# Minibinder variants against a Pelosinus DUF721 protein

The binder covers a surface made mostly of strands on the DUF721 domain-containing protein from Pelosinus. Methionine, leucine and isoleucine side chains form a hydrophobic patch there, accompanied by several arginines and other polar residues.

Target: MDMLKWEPFTPLVERIEQESPELLAGLYALKEQMLPAEFEKYINSLIRVRKANGMLLLITKKEMYRSIIESRFVPLIRSSFGVDRVQIISQP

Starting binder: SEEDRVKSSEEFTRKIEEYAREGDFEKFIQVAYVNNEERGLSLEEILNVYKAAKKLAKKIGLTKEQQMDILLVLFTKEQIEALKRAL

Predicted structure:
Amino acid sequence: MDMLKWEPFTPLVERIEQESPELLAGLYALKEQMLPAEFEKYINSLIRVRKANGMLLLITKKEMYRSIIESRFVPLIRSSFGVDRVQIISQP
Amino acid sequence: SEEDRVKSSEEFTRKIEEYAREGDFEKFIQVAYVNNEERGLSLEEILNVYKAAKKLAKKIGLTKEQQMDILLVLFTKEQIEALKRAL
């Protein structure tokens, strides 16, 4: 895991607790509604999560994850975090 | 070099203006976020993003709240304060 050049091996929930604790409720709601393996693969792998009012920005580690999240999980993410728009980009 | 920095900033400004004109929300967000994260944006570049975001919002029909959401997800609190002082 230390071969990931921008991400220490710290679970997403711990990073959110320290950096953006207001997002915890949405994260736990999402976790409860996803298969554990899918949550681990697509959500716990996120590089960063940022939120403003009705918009959530998700940064994924690669384009394949961005595409899958966009196609399969956006409505669930939107409802879990209470946002109108979810924008997903991959890390360059 | 200084020339390379100016050229890079001009290229960035051209891209955000182009994506705003086209109404390409996804590419607008991606170009602005990546450049801000990788190198940081100058105040001039932040002002250009602000102006382009207004045009994008008009082009694709975003509310004033949604326009502000763009700035808040892209910029740090410090950058937002610097923008406010410059306006």
């Amino acid at each position: 895991m230390d071969m990931l050049k921008w991400e220490p091996f710290t679970p997403l929930v711990e990073r959110i607790e320290q950096e953006s604790p207001e997002l915890l409720a949405g994260l736990y709601a999402l976790k409860e509604q996803m298969l554990p393996a899918e949550f681990e693969k697509y959500i716990n792998s996120l590089i960063r999560v940022r939120k403003a009012n009705g918009m959530l920005l998700l940064i994924t580690k690669k384009e394949m994850y961005r595409s899958i999240i966009e196609s399969r999980f956006v409505p669930l993410i939107r409802s879990s975090f209470g946002v109108d728009r979810v924008q997903i980009i991959s890390q360059p | 070099s200084e020339e390379d920095r100016v050229k890079s900033s001009e290229e960035f400004t051209r891209k955000i203006e182009e994506y705003a004109r086209e109404g390409d929300f996804e590419k607008f967000i991606q170009v602005a976020y990546v450049n801000n994260e990788e190198r940081g944006l100058s105040l001039e570049e932040i002002l250009n993003v602000y102006k382009a975001a207004k045009k994008l919002a008009k082009k694709i029909g975003l509310t004033k709240e949604q326009q502000m959401d763009i700035l808040l997800v892209l910029f740090t609190k410090e950058q937002i304060e610097a923008l406010k002082r410059a306006l």

The binder's second helix lays Phe25, Ile29 and Tyr33 across target Met55, Leu57, Ile59 and Ile89. Its fourth helix brings Asp69, Leu72 and Val73 against the region around target Ala52.

All structures and binding effects here come from computation, not experiment. Each variant is compared with the baseline, the best design so far, which is initially the starting binder.

## Val73 to Gln

The Val73 to Gln mutant should bind far less avidly than the baseline. Valine sits against target Ala52, Met55 and Leu57, with a backbone hydrogen bond to Arg50. The variant has no reliable pose, but a longer, polar side chain probably suits this nonpolar site poorly.

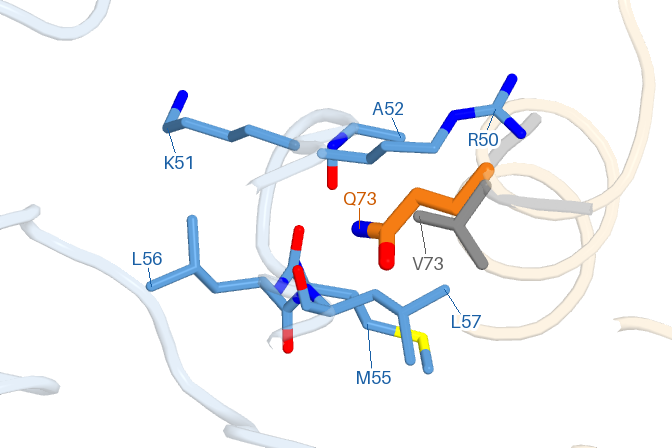
Val73 to Gln on the baseline pose, with the old side chain gray, the new one orange, and target residues including Ala52, Met55 and Leu57 blue. Here and below, any dashes link polar atoms that lie close in one sampled model; only those that persist from model to model count as bonds in the text.

## Tyr33 to Ala

Tyr33 to Ala, placed in the baseline, seems highly unfavorable to predicted binding. The tyrosine ring covers target Ile59 and Ile89. Alanine is presumably too short to do so, and the complex cannot be modelled with confidence.

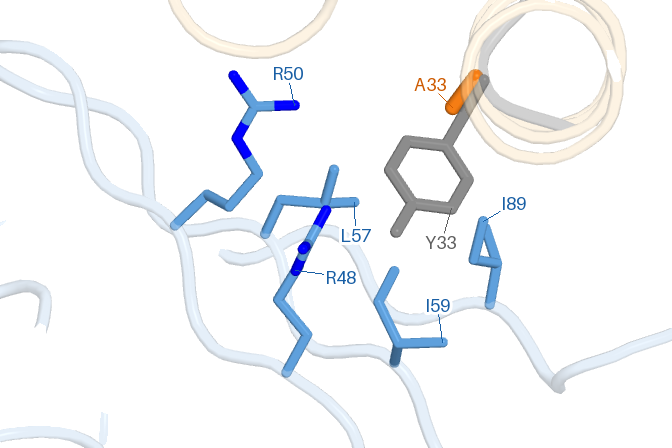
Tyr33 to Ala on the baseline pose, near target Ile59 and Ile89.

## Ile29 to Phe

Ile29 to Phe makes predicted binding weaker. Isoleucine rests on target Leu57. Phenylalanine is also hydrophobic, so its larger, rigid shape may be the difficulty, although its placement is uncertain.

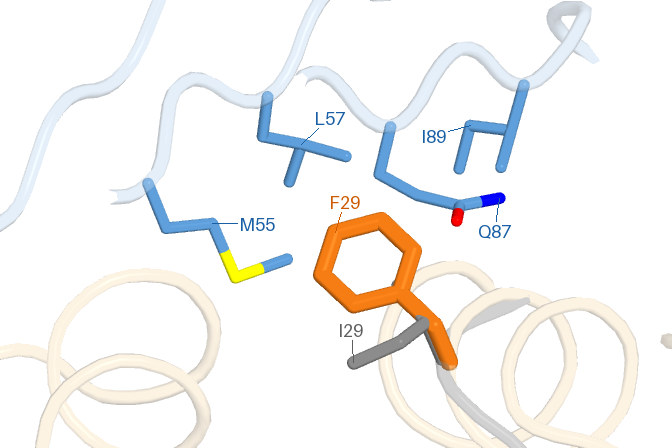
Ile29 to Phe on the baseline pose, near target Met55 and Leu57.

## Glu37 to His

Where Glu37 becomes His, computed affinity slips. Glutamate forms a salt bridge with target Arg48, which a mostly neutral histidine is unlikely to replace. No dependable pose is available to confirm this.

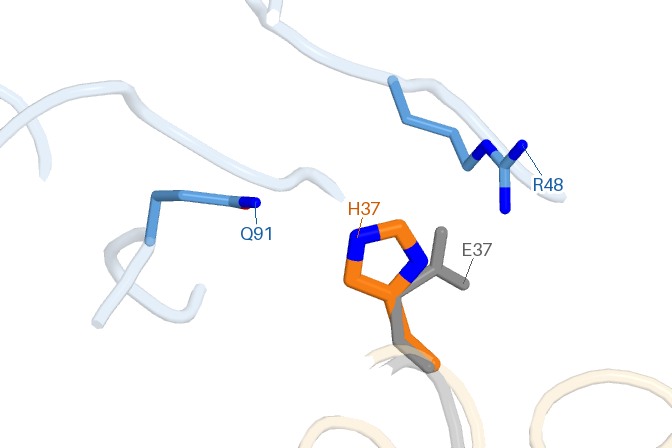
Glu37 to His on the baseline pose, near target Arg48 and Gln91.

## Val73 to Glu

The Val73 to Glu mutant should bind much less avidly than the baseline. Its docking is unresolved, but taking valine's place against target Ala52, Met55 and Leu57 would strip water from a charged group. As with glutamine, added length and polarity seem costly, even with target Arg50 nearby.

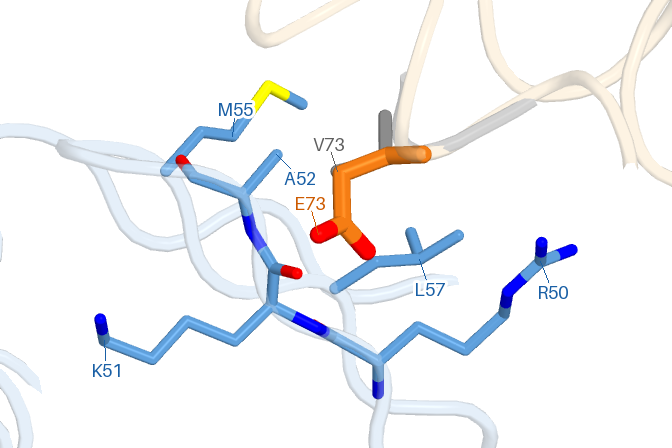
Val73 to Glu on the baseline pose, near target Arg50, Met55 and Leu57.

## Leu74 to Glu

Leu74 to Glu appears unfavorable to modelled binding. Leucine only grazes target Arg50 and the variant has no clear pose, so contacts do not explain the loss.

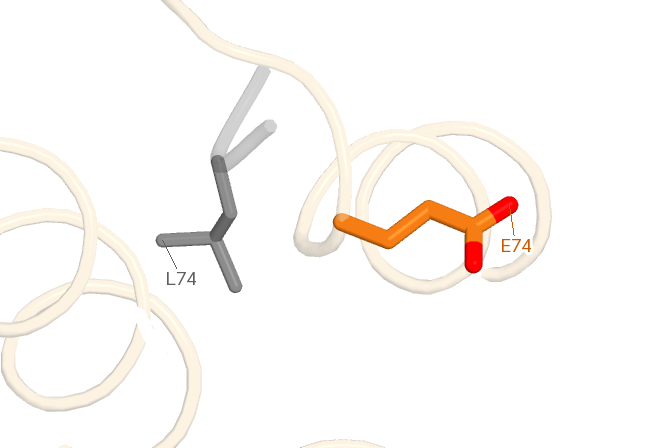
Leu74 to Glu on the baseline pose, with no target residue close enough to draw.

## Ile29 to Tyr

Ile29 to Tyr is expected to make binding far weaker. What replaces isoleucine's contact with target Leu57 is uncertain. Both aromatic edits lose, suggesting limited room, and tyrosine's hydroxyl may add a penalty in nonpolar surroundings.

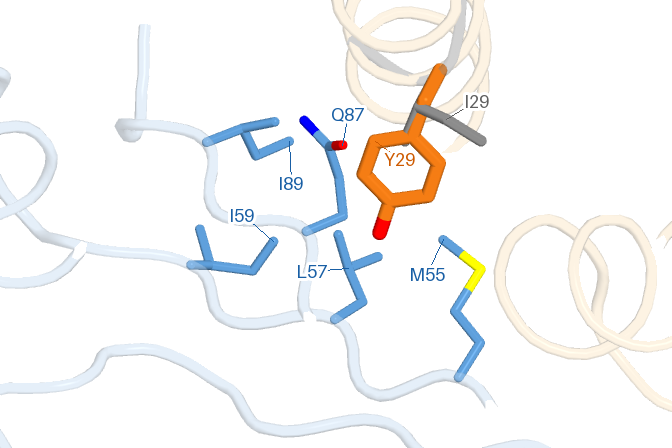
Ile29 to Tyr on the baseline pose, near target Leu57, Ile59 and Gln87.

## Asp69 to Thr

With Asp69 changed to Thr, predicted affinity falls sharply. Aspartate lies against target Ala52 and Met55 and hydrogen-bonds to Asn53 in a loop. The variant cannot be placed reliably, but neutral, branched threonine may fail to reproduce that bond.

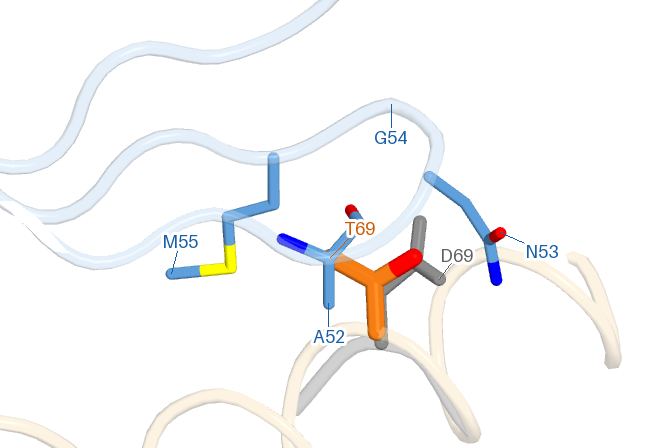
Asp69 to Thr on the baseline pose, near target Ala52, Asn53 and Met55.

## Asp69 to Ile

The Asp69 to Ile mutant should bind far more weakly than the baseline, and it yields no trustworthy pose. Its side chain cannot make aspartate's hydrogen bond to target Asn53, and extra hydrophobic bulk near Met55 apparently does not compensate.

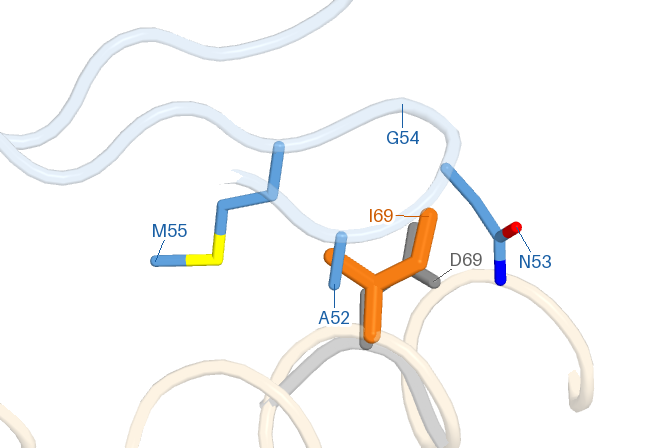
Asp69 to Ile on the baseline pose, near target Asn53 and Met55.

## Asp69 to Gly

Asp69 to Gly seems unfavorable to computed binding. It removes the side chain that meets target Ala52, Asn53 and Met55, and leaves the pose in doubt. The loss is smaller than with threonine or isoleucine, perhaps because a gap costs less than a mismatched group.

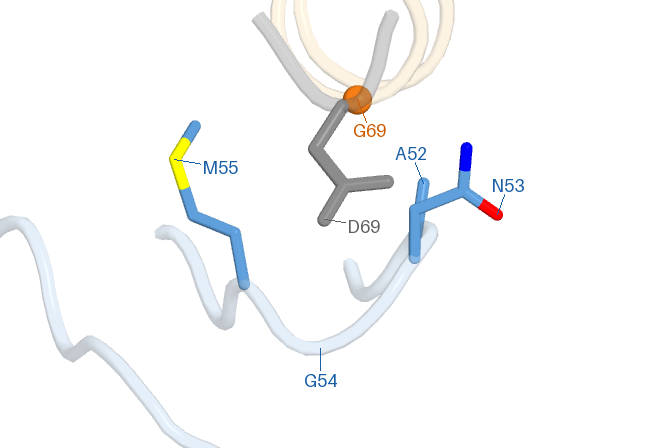
Asp69 to Gly with target Ala52, Asn53, Gly54 and Met55.

## Leu74 to Trp

Leu74 to Trp makes predicted binding much weaker. Leucine's marginal contact with target Arg50 does not account for this, and tryptophan's contacts are unresolved. Since glutamate also loses, leucine may support the binder's own fold.

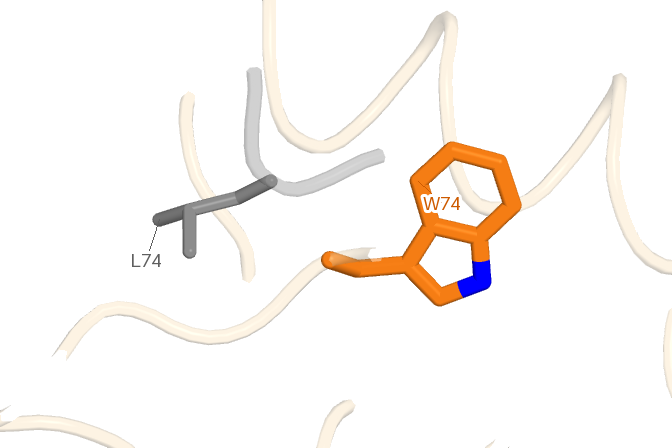
Leu74 to Trp, with no target residue near enough to show.

## Asp69 to Asn

Where Asp69 becomes Asn, modelled affinity drops steeply, and no convincing pose emerges. Asparagine keeps aspartate's size but loses its charge and swaps a hydrogen-bond acceptor for a donor. Together, the edits here suggest that the carboxylate itself matters beside target Asn53.

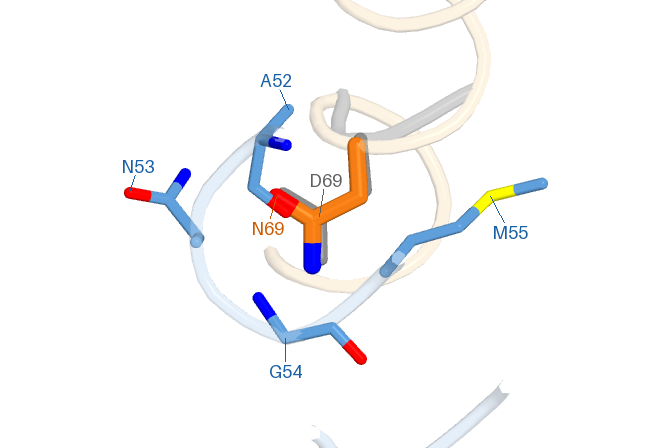
Asp69 to Asn on the baseline pose, near target Ala52, Asn53 and Met55.

## Glu26 to Arg

The Glu26 to Arg mutant should bind far more avidly than the baseline. Glutamate's salt bridge with target Arg66 gives way to two neighboring positive charges, which would ordinarily be unfavorable. However, the new arginine packs against target Arg66 and Gln87, and binder Ile70 gains contact with target Met55. Arginines can stack their flat ends despite their charge, and the added packing may outweigh the repulsion. This edit is carried forward.

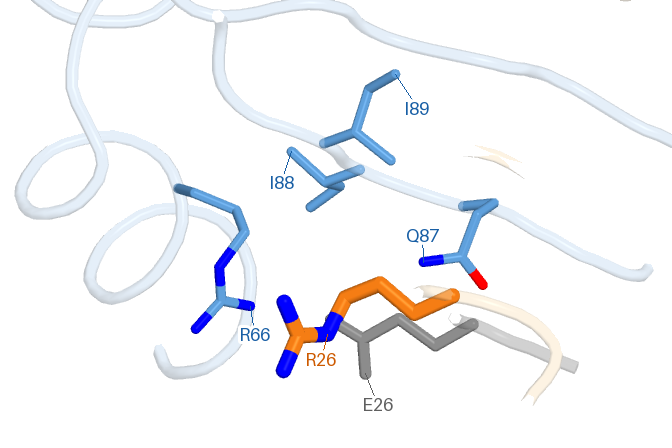
Glu26 to Arg with target Arg66, Gln87, Ile88 and Ile89.

## Tyr33 to His

In the Arg26 baseline, Tyr33 to His appears unfavorable to predicted binding. Histidine keeps the contacts with target Ile59 and Ile89 and adds a hydrogen bond to Gln91. Taken with the alanine result, this suggests that broad hydrophobic coverage is worth more than the extra bond. Tyr33 stays.

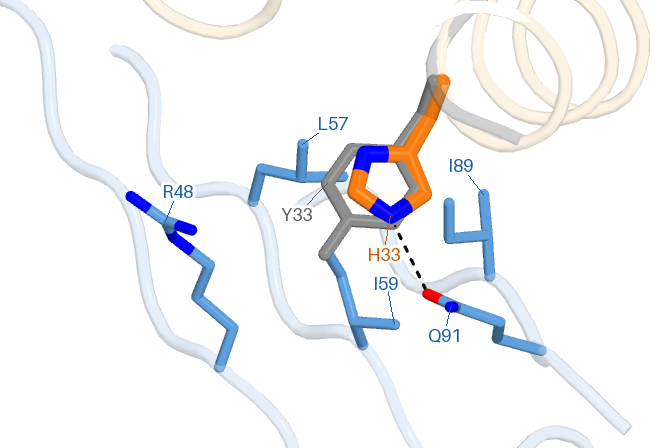
Tyr33 to His with target Ile59, Ile89 and Gln91.

## Phe25 to Glu

Phe25 to Glu makes predicted binding stronger. Phenylalanine leans on target Met55, Arg85 and Gln87, whereas glutamate forms a salt bridge with Arg85 and a hydrogen bond to Gln87. Binder Leu62 and Gln66 also gain contact with target Arg85, while binder Val34 loses target Pro92. A carboxylate probably complements these polar neighbors better than a ring does. Glu25 joins Arg26 in the baseline.

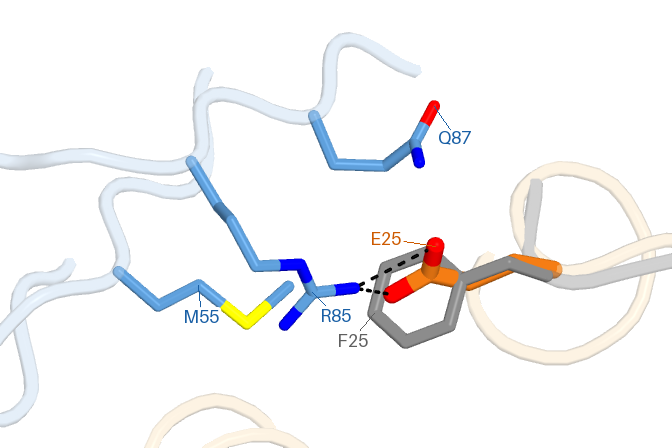
Phe25 to Glu with target Met55, Arg85 and Gln87.

## Gln66 to Tyr

Where Gln66 becomes Tyr, expected affinity declines. Both side chains touch target Arg85, and binder Val34 regains target Pro92, so the contacts leave the loss unexplained. The baseline keeps Gln66.

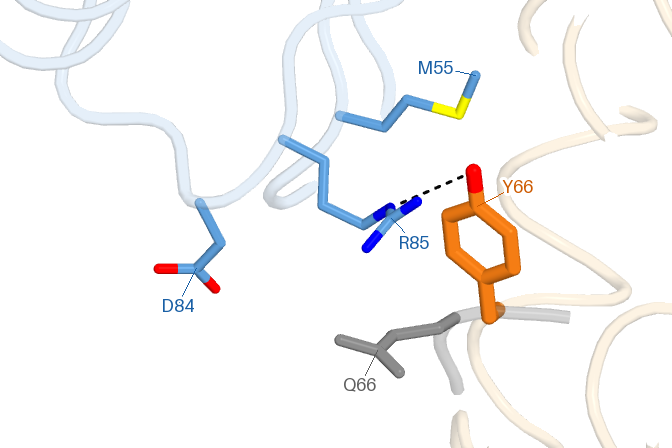
Gln66 to Tyr with target Met55, Asp84 and Arg85.

## Glu26 to Arg with Phe25 to Glu

The best design overall combines these two edits and is predicted to bind far better than the starting binder, with a confidently modelled interface.

Final binder: SEEDRVKSSEEFTRKIEEYAREGDERKFIQVAYVNNEERGLSLEEILNVYKAAKKLAKKIGLTKEQQMDILLVLFTKEQIEALKRAL

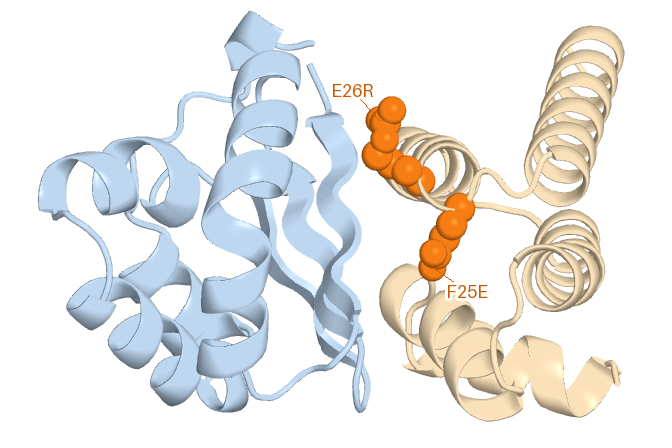
The final complex, with the target pale blue, the binder pale orange, and binder Glu25 and Arg26 as orange spheres.

## What this target wants from a binder

The predictions favor a closely fitted hydrophobic center: compact aliphatic side chains at binder positions 29 and 73 against target Leu57, and tyrosine at 33 over target Ile59 and Ile89. Around it, they favor binder Asp69 beside target Asn53, binder Glu25 paired with target Arg85 and Gln87, and binder Arg26 packed against target Arg66. That last pairing shows that charge alone is an unreliable guide here.

They also favor keeping binder Gln66, Leu74 and Glu37 over the replacements tried. The role of Glu37 is less certain, since its salt bridge is absent from the final model, where binder Tyr33 hydrogen-bonds to target Arg48. On the binder, the predictions argue against aromatic rings at 29, smaller residues at 33, long polar or charged side chains at 73, and giving up the carboxylate at 69.